# Designing a minibinder against a BolA family transcriptional regulator

The target is a BolA family transcriptional regulator from Alphaproteobacteria.

Target sequence: MTKGERKKRIEKILIENFKPEHLNIVDDSKSHSGHMEASSDGETHYNIEIESDAFTGKNRIERERMIYKLLEKEFQTGLHALSLKFRN

Starting binder: MKKPYKVQILEEYFDKETGEWKTETAEVILEIDAEEEKFSKEFYLNLAEEALSEGLGLKAENVKLFPFEGTPDMISVPLLFDNGDRVWILAEKQ

Predicted complex (target, then binder):
Amino acid sequence: MTKGERKKRIEKILIENFKPEHLNIVDDSKSHSGHMEASSDGETHYNIEIESDAFTGKNRIERERMIYKLLEKEFQTGLHALSLKFRN
Amino acid sequence: MKKPYKVQILEEYFDKETGEWKTETAEVILEIDAEEEKFSKEFYLNLAEEALSEGLGLKAENVKLFPFEGTPDMISVPLLFDNGDRVWILAEKQ
């Protein structure tokens, strides 16, 4: 995986599907040494902060499912964990 | 010290009889000790095993865990089974 390519793909997917009013994505792989399967290449752990009208009326598990399903290919190819913060 | 958590479970599975993906949900109360833990792989696996067993009557076999990093107040553990079925587990401290 080339540097920063997963972050760019995730960002594009989230923007296209949620049109968020706020989106912040940070690769946090290095600061979580000792977590499940961090890699030295990075791009395995992301902190995502998002605000979107698409989440209105949805509880946390539904929101997580929506995001997880859109990023399924990333989880199958090296993404190990997300930290999700919903601002709404 | 173990505390009560409301654990919501959503299973997505392929129904071979209908050829369609279906969902099932469950909600249980589990006693979980999550204070000061670093959310080790063992912690997530034990939570998943208990939630699957108590909520759906399933075993945590042939699964891959993709935990969301959380806090002791809210813990999320998506699971992917080898057969493609999925379970989402969300534990909220009461």
């Amino acid at each position: 995986m080339t540097k920063g390519e997963r972050k760019k793909r995730i960002e594009k997917i989230l923007i296209e599907n949620f049109k968020p009013e706020h989106l912040n994505i940070v690769d946090d792989s290095k600061s979580h040494s000792g977590h499940m399967e961090a890699s030295s290449d990075g791009e395995t752990h992301y902190n995502i902060e998002i605000e979107s009208d698409a989440f209105t009326g949805k509880n946390r598990i539904e929101r997580e499912r929506m995001i997880y399903k859109l990023l399924e290919k990333e989880f199958q190819t090296g993404l190990h964990a997300l930290s999700l913060k919903f601002r709404n | 010290m173990k505390k009560p958590y409301k654990v919501q479970i959503l299973e997505e599975y392929f129904d071979k009889e209908t050829g369609e993906w279906k969902t099932e949900t469950a909600e249980v109360i589990l006693e979980i000790d999550a204070e000061e833990e670093k959310f080790s792989k063992e912690f997530y696996l034990n939570l998943a095993e208990e939630a699957l067993s108590e909520g759906l009557g399933l075993k945590a076999e042939n699964v891959k865990l993709f935990p969301f990093e959380g806090t002791p107040d809210m813990i999320s553990v998506p699971l992917l089974f080898d057969n493609g079925d999925r379970v989402w587990i969300l534990a909220e401290k009461q």

All structures and outcomes here are computed predictions, and none has been checked by experiment.

## The binder's sheet and the target's helix and strand

Round 1 changes binder Glu69 to His and Trp88 to His. The pair is predicted to improve binding and becomes the baseline. Glu69 sat near the like-charged target Asp28; His69 avoids this, gives up target His32 and lies along target Leu82 to Leu84. His88 keeps tryptophan's contacts with target Ile61 and Arg65 and adds a hydrogen bond to Glu64. Less repulsion or the new bond could explain the gain, but the whole pose also shifts.

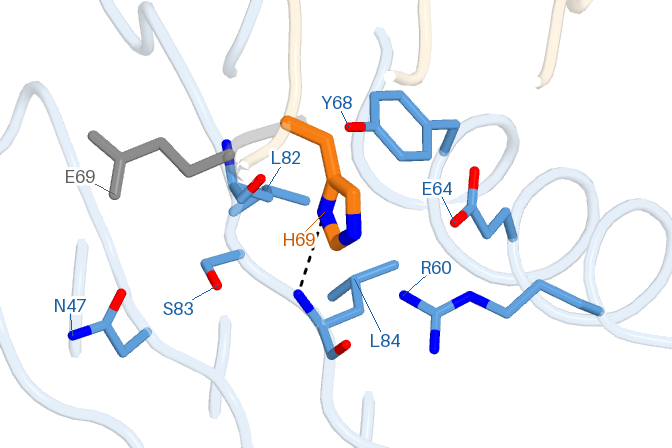
Binder Glu69 to His near target Leu82, Ser83 and Leu84, with the old side chain gray, the new one orange and target residues blue. The close-ups each come from a single predicted structure, whose polar contacts are dashed; the text goes by what most predictions agree on, which may be fewer bonds.

In round 2, binder Phe66 goes to Asn and Pro78 to Trp. Predicted affinity decreases sharply, and both changes are dropped. The original residues rest against target Phe75 and Tyr68, respectively. The variant cannot be placed reliably, so lost aromatic packing and crowding by tryptophan are only possible explanations.

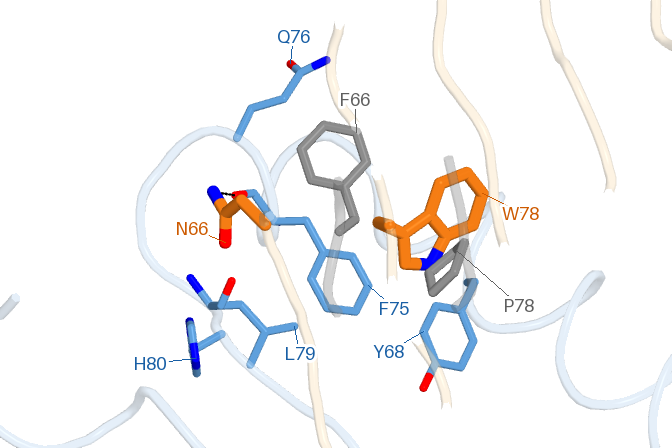
Binder Phe66 to Asn and Pro78 to Trp, with target Tyr68 and Phe75.

Round 3 takes binder Phe68 to Ile and Leu80 to His, which is predicted to diminish binding. Ile68 touches target Tyr68 instead of His80 and Ala81. The binder's new histidine hydrogen-bonds to target Glu72, while binder Arg86 loses its packing there. The exchange appears unfavorable overall, and the baseline stays.

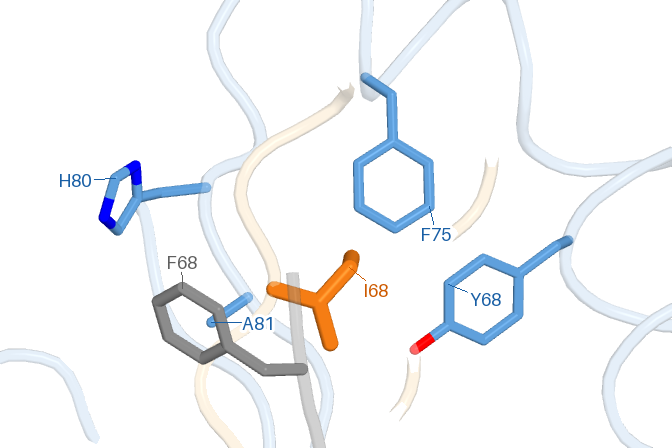
Binder Phe68 to Ile among target Tyr68, Phe75, His80 and Ala81.

Round 4, binder Phe66 to His and His69 to Val, leaves predicted affinity about the same and is not carried forward. His66 still meets target Phe75, and Val69 forms backbone hydrogen bonds with target Leu82 and Ser83. Such bonds need no particular side chain, which may explain the tolerance.

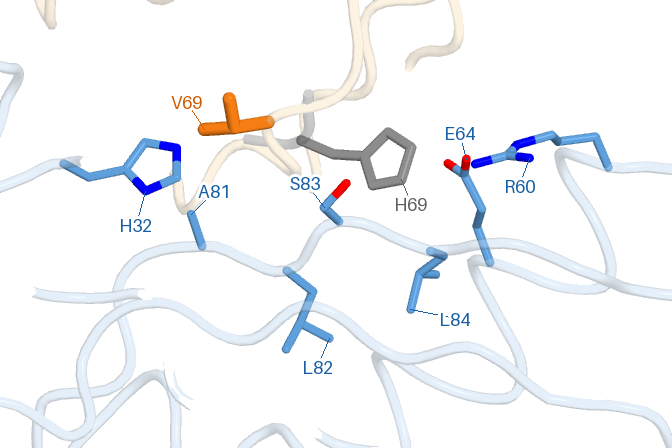
Binder His69 to Val beside target Ala81, Leu82 and Ser83.

With binder Glu12 to Ser and His69 to Tyr, the round 5 design is predicted to bind far more weakly and is set aside. No dependable pose emerges. Serine cannot replace the salt bridges from Glu12 to target Arg65 and Lys69, a plausible cost, although tyrosine's effect beside the target strand cannot be separated out.

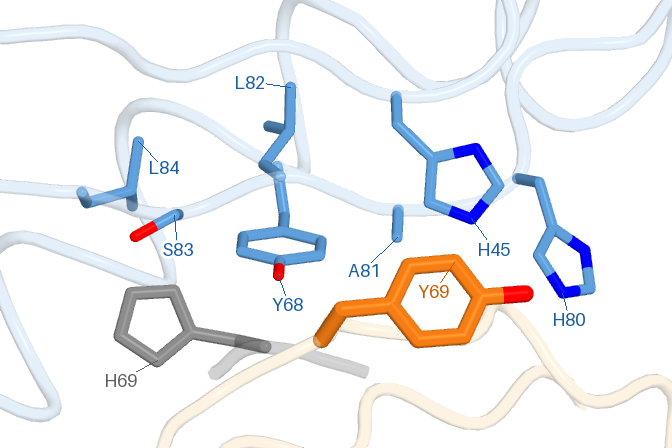
Binder His69 to Tyr, laid onto the earlier pose near target Leu82, Ser83 and Leu84.

## Around target Tyr68 and Phe75

Round 6 changes binder Pro78 to Ala and His88 to Phe. Predicted affinity increases, and both enter the baseline. Ala78 retains proline's contact with target Tyr68. Phe88 loses the hydrogen bond to target Glu64 but still covers Ile61, Arg65 and Tyr68, whose nonpolar portions should suit a phenyl ring. Binder Leu10, Phe66 and Pro67 each gain packing too, so the benefit may be a better overall fit, attributable to neither change alone.

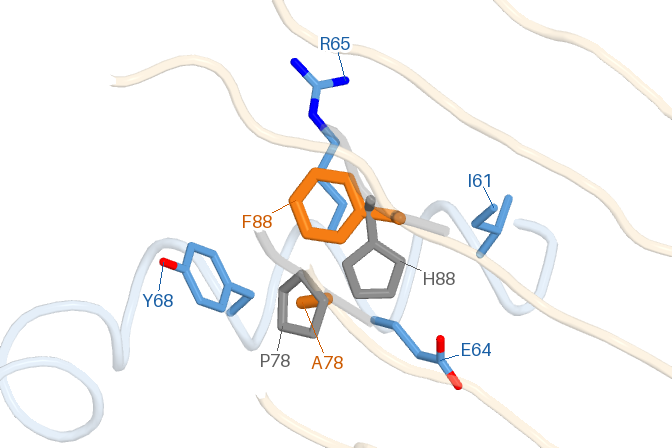
Binder His88 to Phe and Pro78 to Ala against target Ile61, Glu64, Arg65 and Tyr68.

Binder Pro67 to Ala and Ala78 to Gly, in round 7, are predicted to impair binding and are not kept. Pro67 lay against target Met36 and Ala81 and bonded to the Leu82 backbone; alanine only grazes Leu82, though its neighbors take up backbone bonding. Gly78 and binder Phe68 both lose contact with target Tyr68. Reduced packing and a more flexible backbone could each contribute.

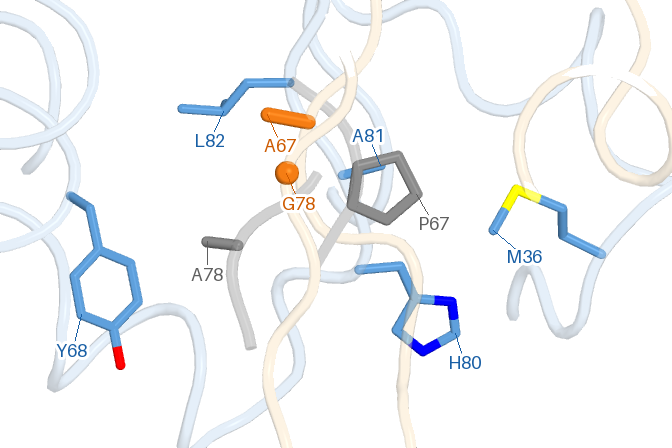
Binder Pro67 to Ala and Ala78 to Gly, with target Met36, Tyr68, Ala81 and Leu82.

Round 8 combines binder Lys38 to Leu with Phe68 to Tyr. This design is predicted to bind more weakly, so the baseline holds. Loop position 38 loses its backbone hydrogen bond to target His35. The new tyrosine keeps phenylalanine's packing partners and hydrogen-bonds to the backbone of target Tyr68, while its own backbone bond moves from target Leu84 to Leu82. Burying a hydroxyl may be costly, but so may losing the loop contact.

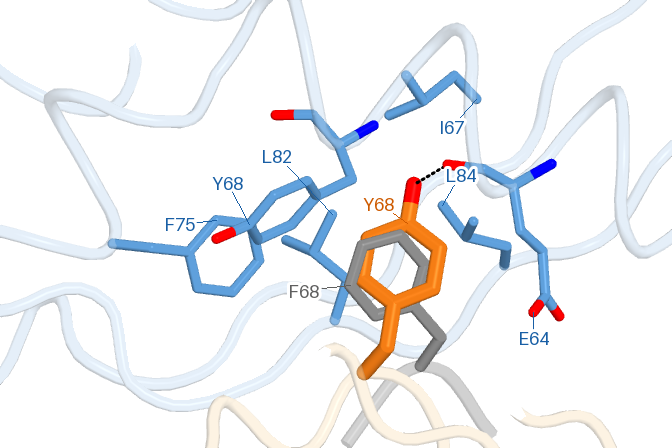
Binder Phe68 to Tyr among target Tyr68, Phe75, Leu82 and Leu84.

In round 9, binder Leu10 to Glu and Pro67 to Glu are predicted to diminish binding greatly, and both are discarded. Leu10 had covered target Ile61 and Arg65, and Pro67 target Met36 and Ala81. The variant has no trustworthy pose, but carboxylates are probably poor partners for these largely nonpolar contacts.

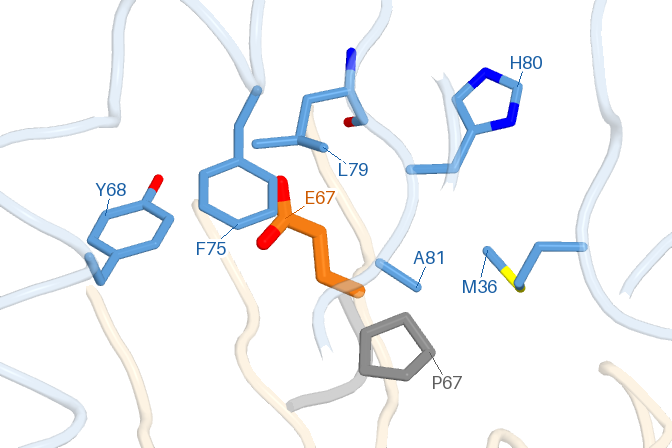
Binder Pro67 to Glu, overlaid on the earlier pose near target Met36 and Ala81.

Round 10 makes a single change, binder Phe68 to Leu. It is predicted to boost binding greatly and sets the new baseline. Leucine retains contact with target Glu64, Tyr68 and Phe75 and the backbone bond to Leu84, but sheds the ring's packing against Leu82 and Leu84. Binder Leu80 now leans on target Glu72, and binder Arg86 on target Lys69, despite their like charges. The smaller hydrophobic side chain may let the sheet settle more comfortably against the helix.

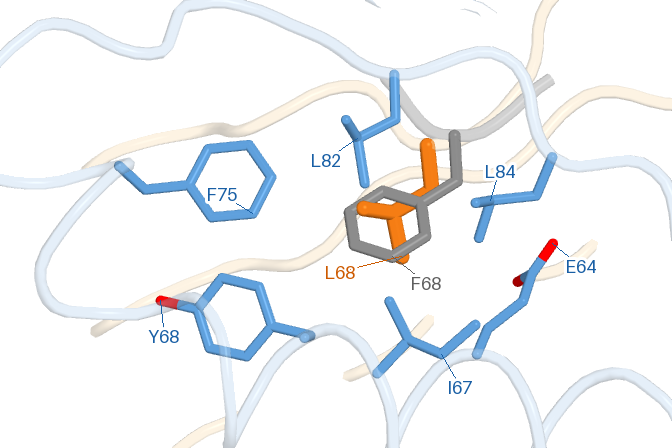
Binder Phe68 to Leu, with target Glu64, Tyr68, Phe75, Leu82 and Leu84.

## Target Arg60, Glu64 and the neighboring strand

Round 11 changes binder Leu90 to Phe, with essentially no effect on predicted affinity. Both side chains cover target Arg60 and Ile61, so the ring finds no new partner, and binder Arg86 loses its packing against target Lys69. Leucine stays.

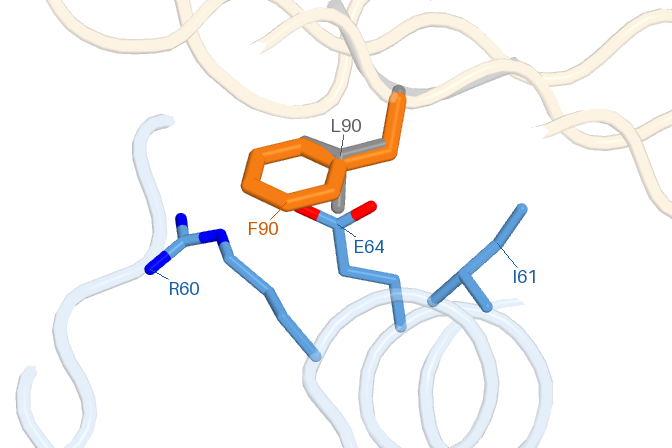
Binder Leu90 to Phe next to target Arg60, Ile61 and Glu64.

Binder Glu12 to Leu and Leu68 to Ile make up round 12. Predicted affinity decreases steeply, and neither is retained. No reliable complex is modelled. As in round 5, the acid that pairs with target Arg65 and Lys69 is gone. Isoleucine also branches closer to the backbone than leucine and may fit less well beside target Tyr68 and Phe75.

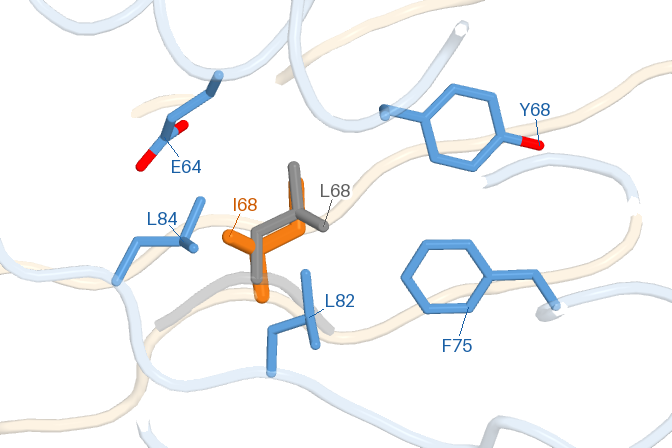
Binder Leu68 to Ile, placed on the earlier pose among target Glu64, Tyr68 and Phe75.

Round 13 takes binder His69 to Ile and Met74 to Asp. The pair is predicted to impair binding, leaving the baseline in place. Ile69 touches target Leu84 without histidine's hydrogen bond to its backbone. Asp74 adds a salt bridge to the contact methionine made with target Arg60, and binder Glu92 forms another there. These gains do not explain the result, although stripping water from charged groups can cost more than pairing returns.

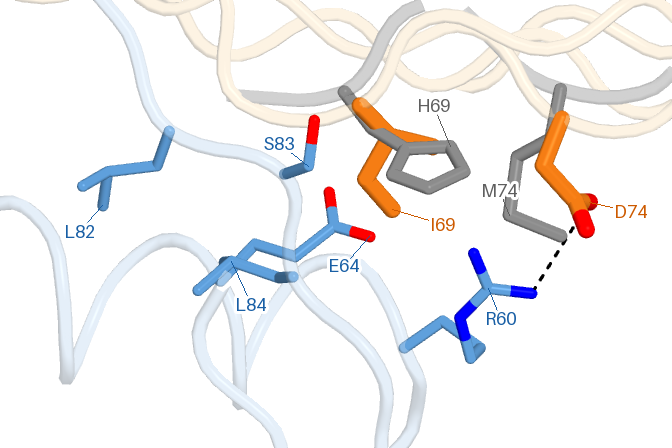
Binder His69 to Ile and Met74 to Asp, with target Arg60 and Leu84.

After binder His69 to Phe in round 14, predicted affinity is roughly unchanged, and histidine remains. The ring trades the hydrogen bond to target Leu84 for packing against Ser83 and Leu84. Binder Leu68 meanwhile gains target Leu82 and loses Tyr68 and Phe75. These exchanges seem to balance, suggesting that histidine's bond is dispensable.

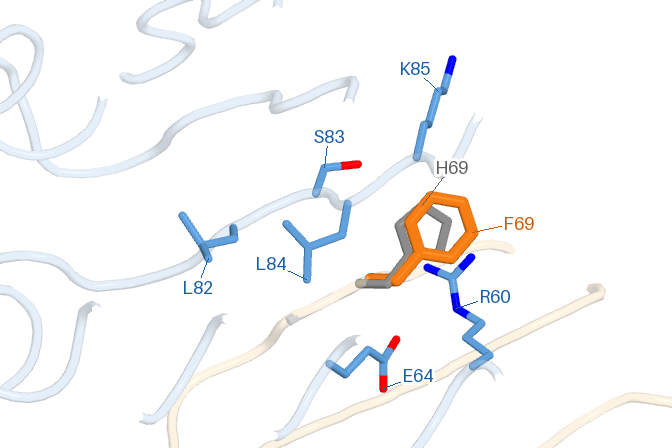
Binder His69 to Phe along target Leu82, Ser83, Leu84 and Lys85.

Round 15 changes binder Lys38 to Arg and Leu68 to Phe. The variant is predicted to bind much more weakly and is dropped. Position 38 only brushes the target either way, at Ser33 before and His35 after. Phe68 adds contacts with target Ile67, Leu82 and Leu84, but binder Leu80 and Arg86 lose the packing gained in round 10. That reversal points to the ring as the likely cause.

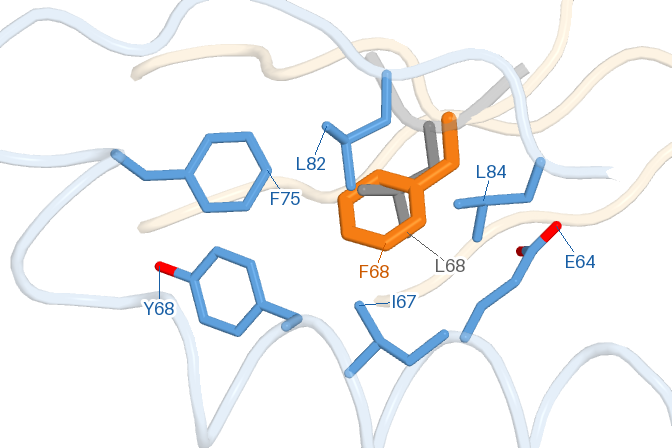
Binder Leu68 to Phe among target Ile67, Tyr68, Phe75, Leu82 and Leu84.

In round 16, binder Ser76 goes to Arg and Leu90 to Val. Together they are predicted to impair binding severely, and neither is adopted. Ser76 had hydrogen-bonded to target Glu64, and Leu90 had covered target Arg60 and Ile61. Without a credible pose the cause is uncertain: arginine may be too bulky despite its complementary charge, or valine too short.

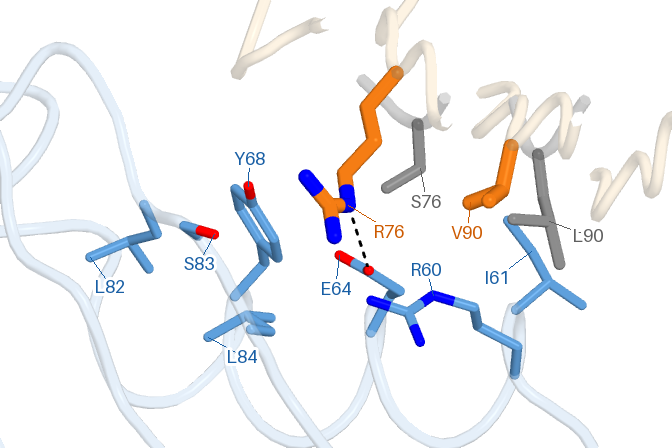
Binder Ser76 to Arg and Leu90 to Val near target Arg60, Ile61 and Glu64.

## The whole interface

The best design is the round 10 baseline, predicted to bind far more tightly than the start. It carries Phe68 to Leu, Glu69 to His, Pro78 to Ala and Trp88 to Phe.

Final binder: MKKPYKVQILEEYFDKETGEWKTETAEVILEIDAEEEKFSKEFYLNLAEEALSEGLGLKAENVKLFPLHGTPDMISVALLFDNGDRVFILAEKQ

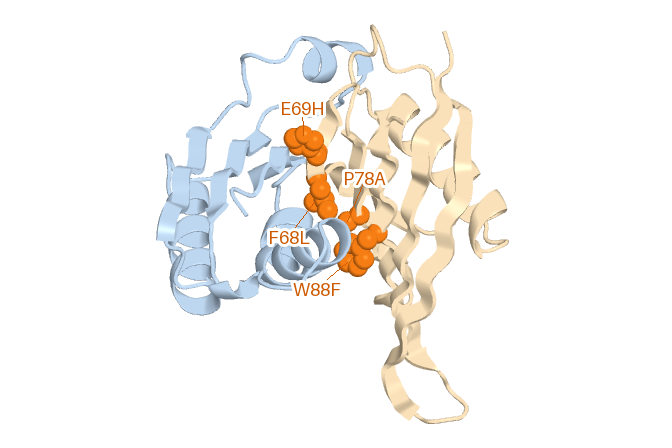
The final complex, with the target pale blue, the binder pale orange and side chains that differ from the start as orange spheres.

The predictions favor a binder whose strand pairs with the backbone of target Leu82 and Leu84, here through Pro67 and Leu68, while its sheet covers the adjacent helix. Leucine over phenylalanine at binder position 68 is the clearest preference. Binder Leu10, Phe66, Ala78 and Phe88 supply nonpolar cover for target Ile61, Arg65, Tyr68 and Phe75. The favored designs also keep binder Glu12 opposite target Arg65 and Lys69, and the small, polar binder Ser76 beside target Glu64. Binder position 69 tolerates His, Phe and apparently Val, and position 90 takes Leu or Phe.

The cautions rest mostly on paired changes and are less certain. On the binder, the predictions argue against removing the acid at 12, adding acids at 10, 67 or 74, and placing bulky residues at 76 or 78, glycine at 78 or an aromatic ring at 68. They favor side chains that fit the available space over those that simply add contacts.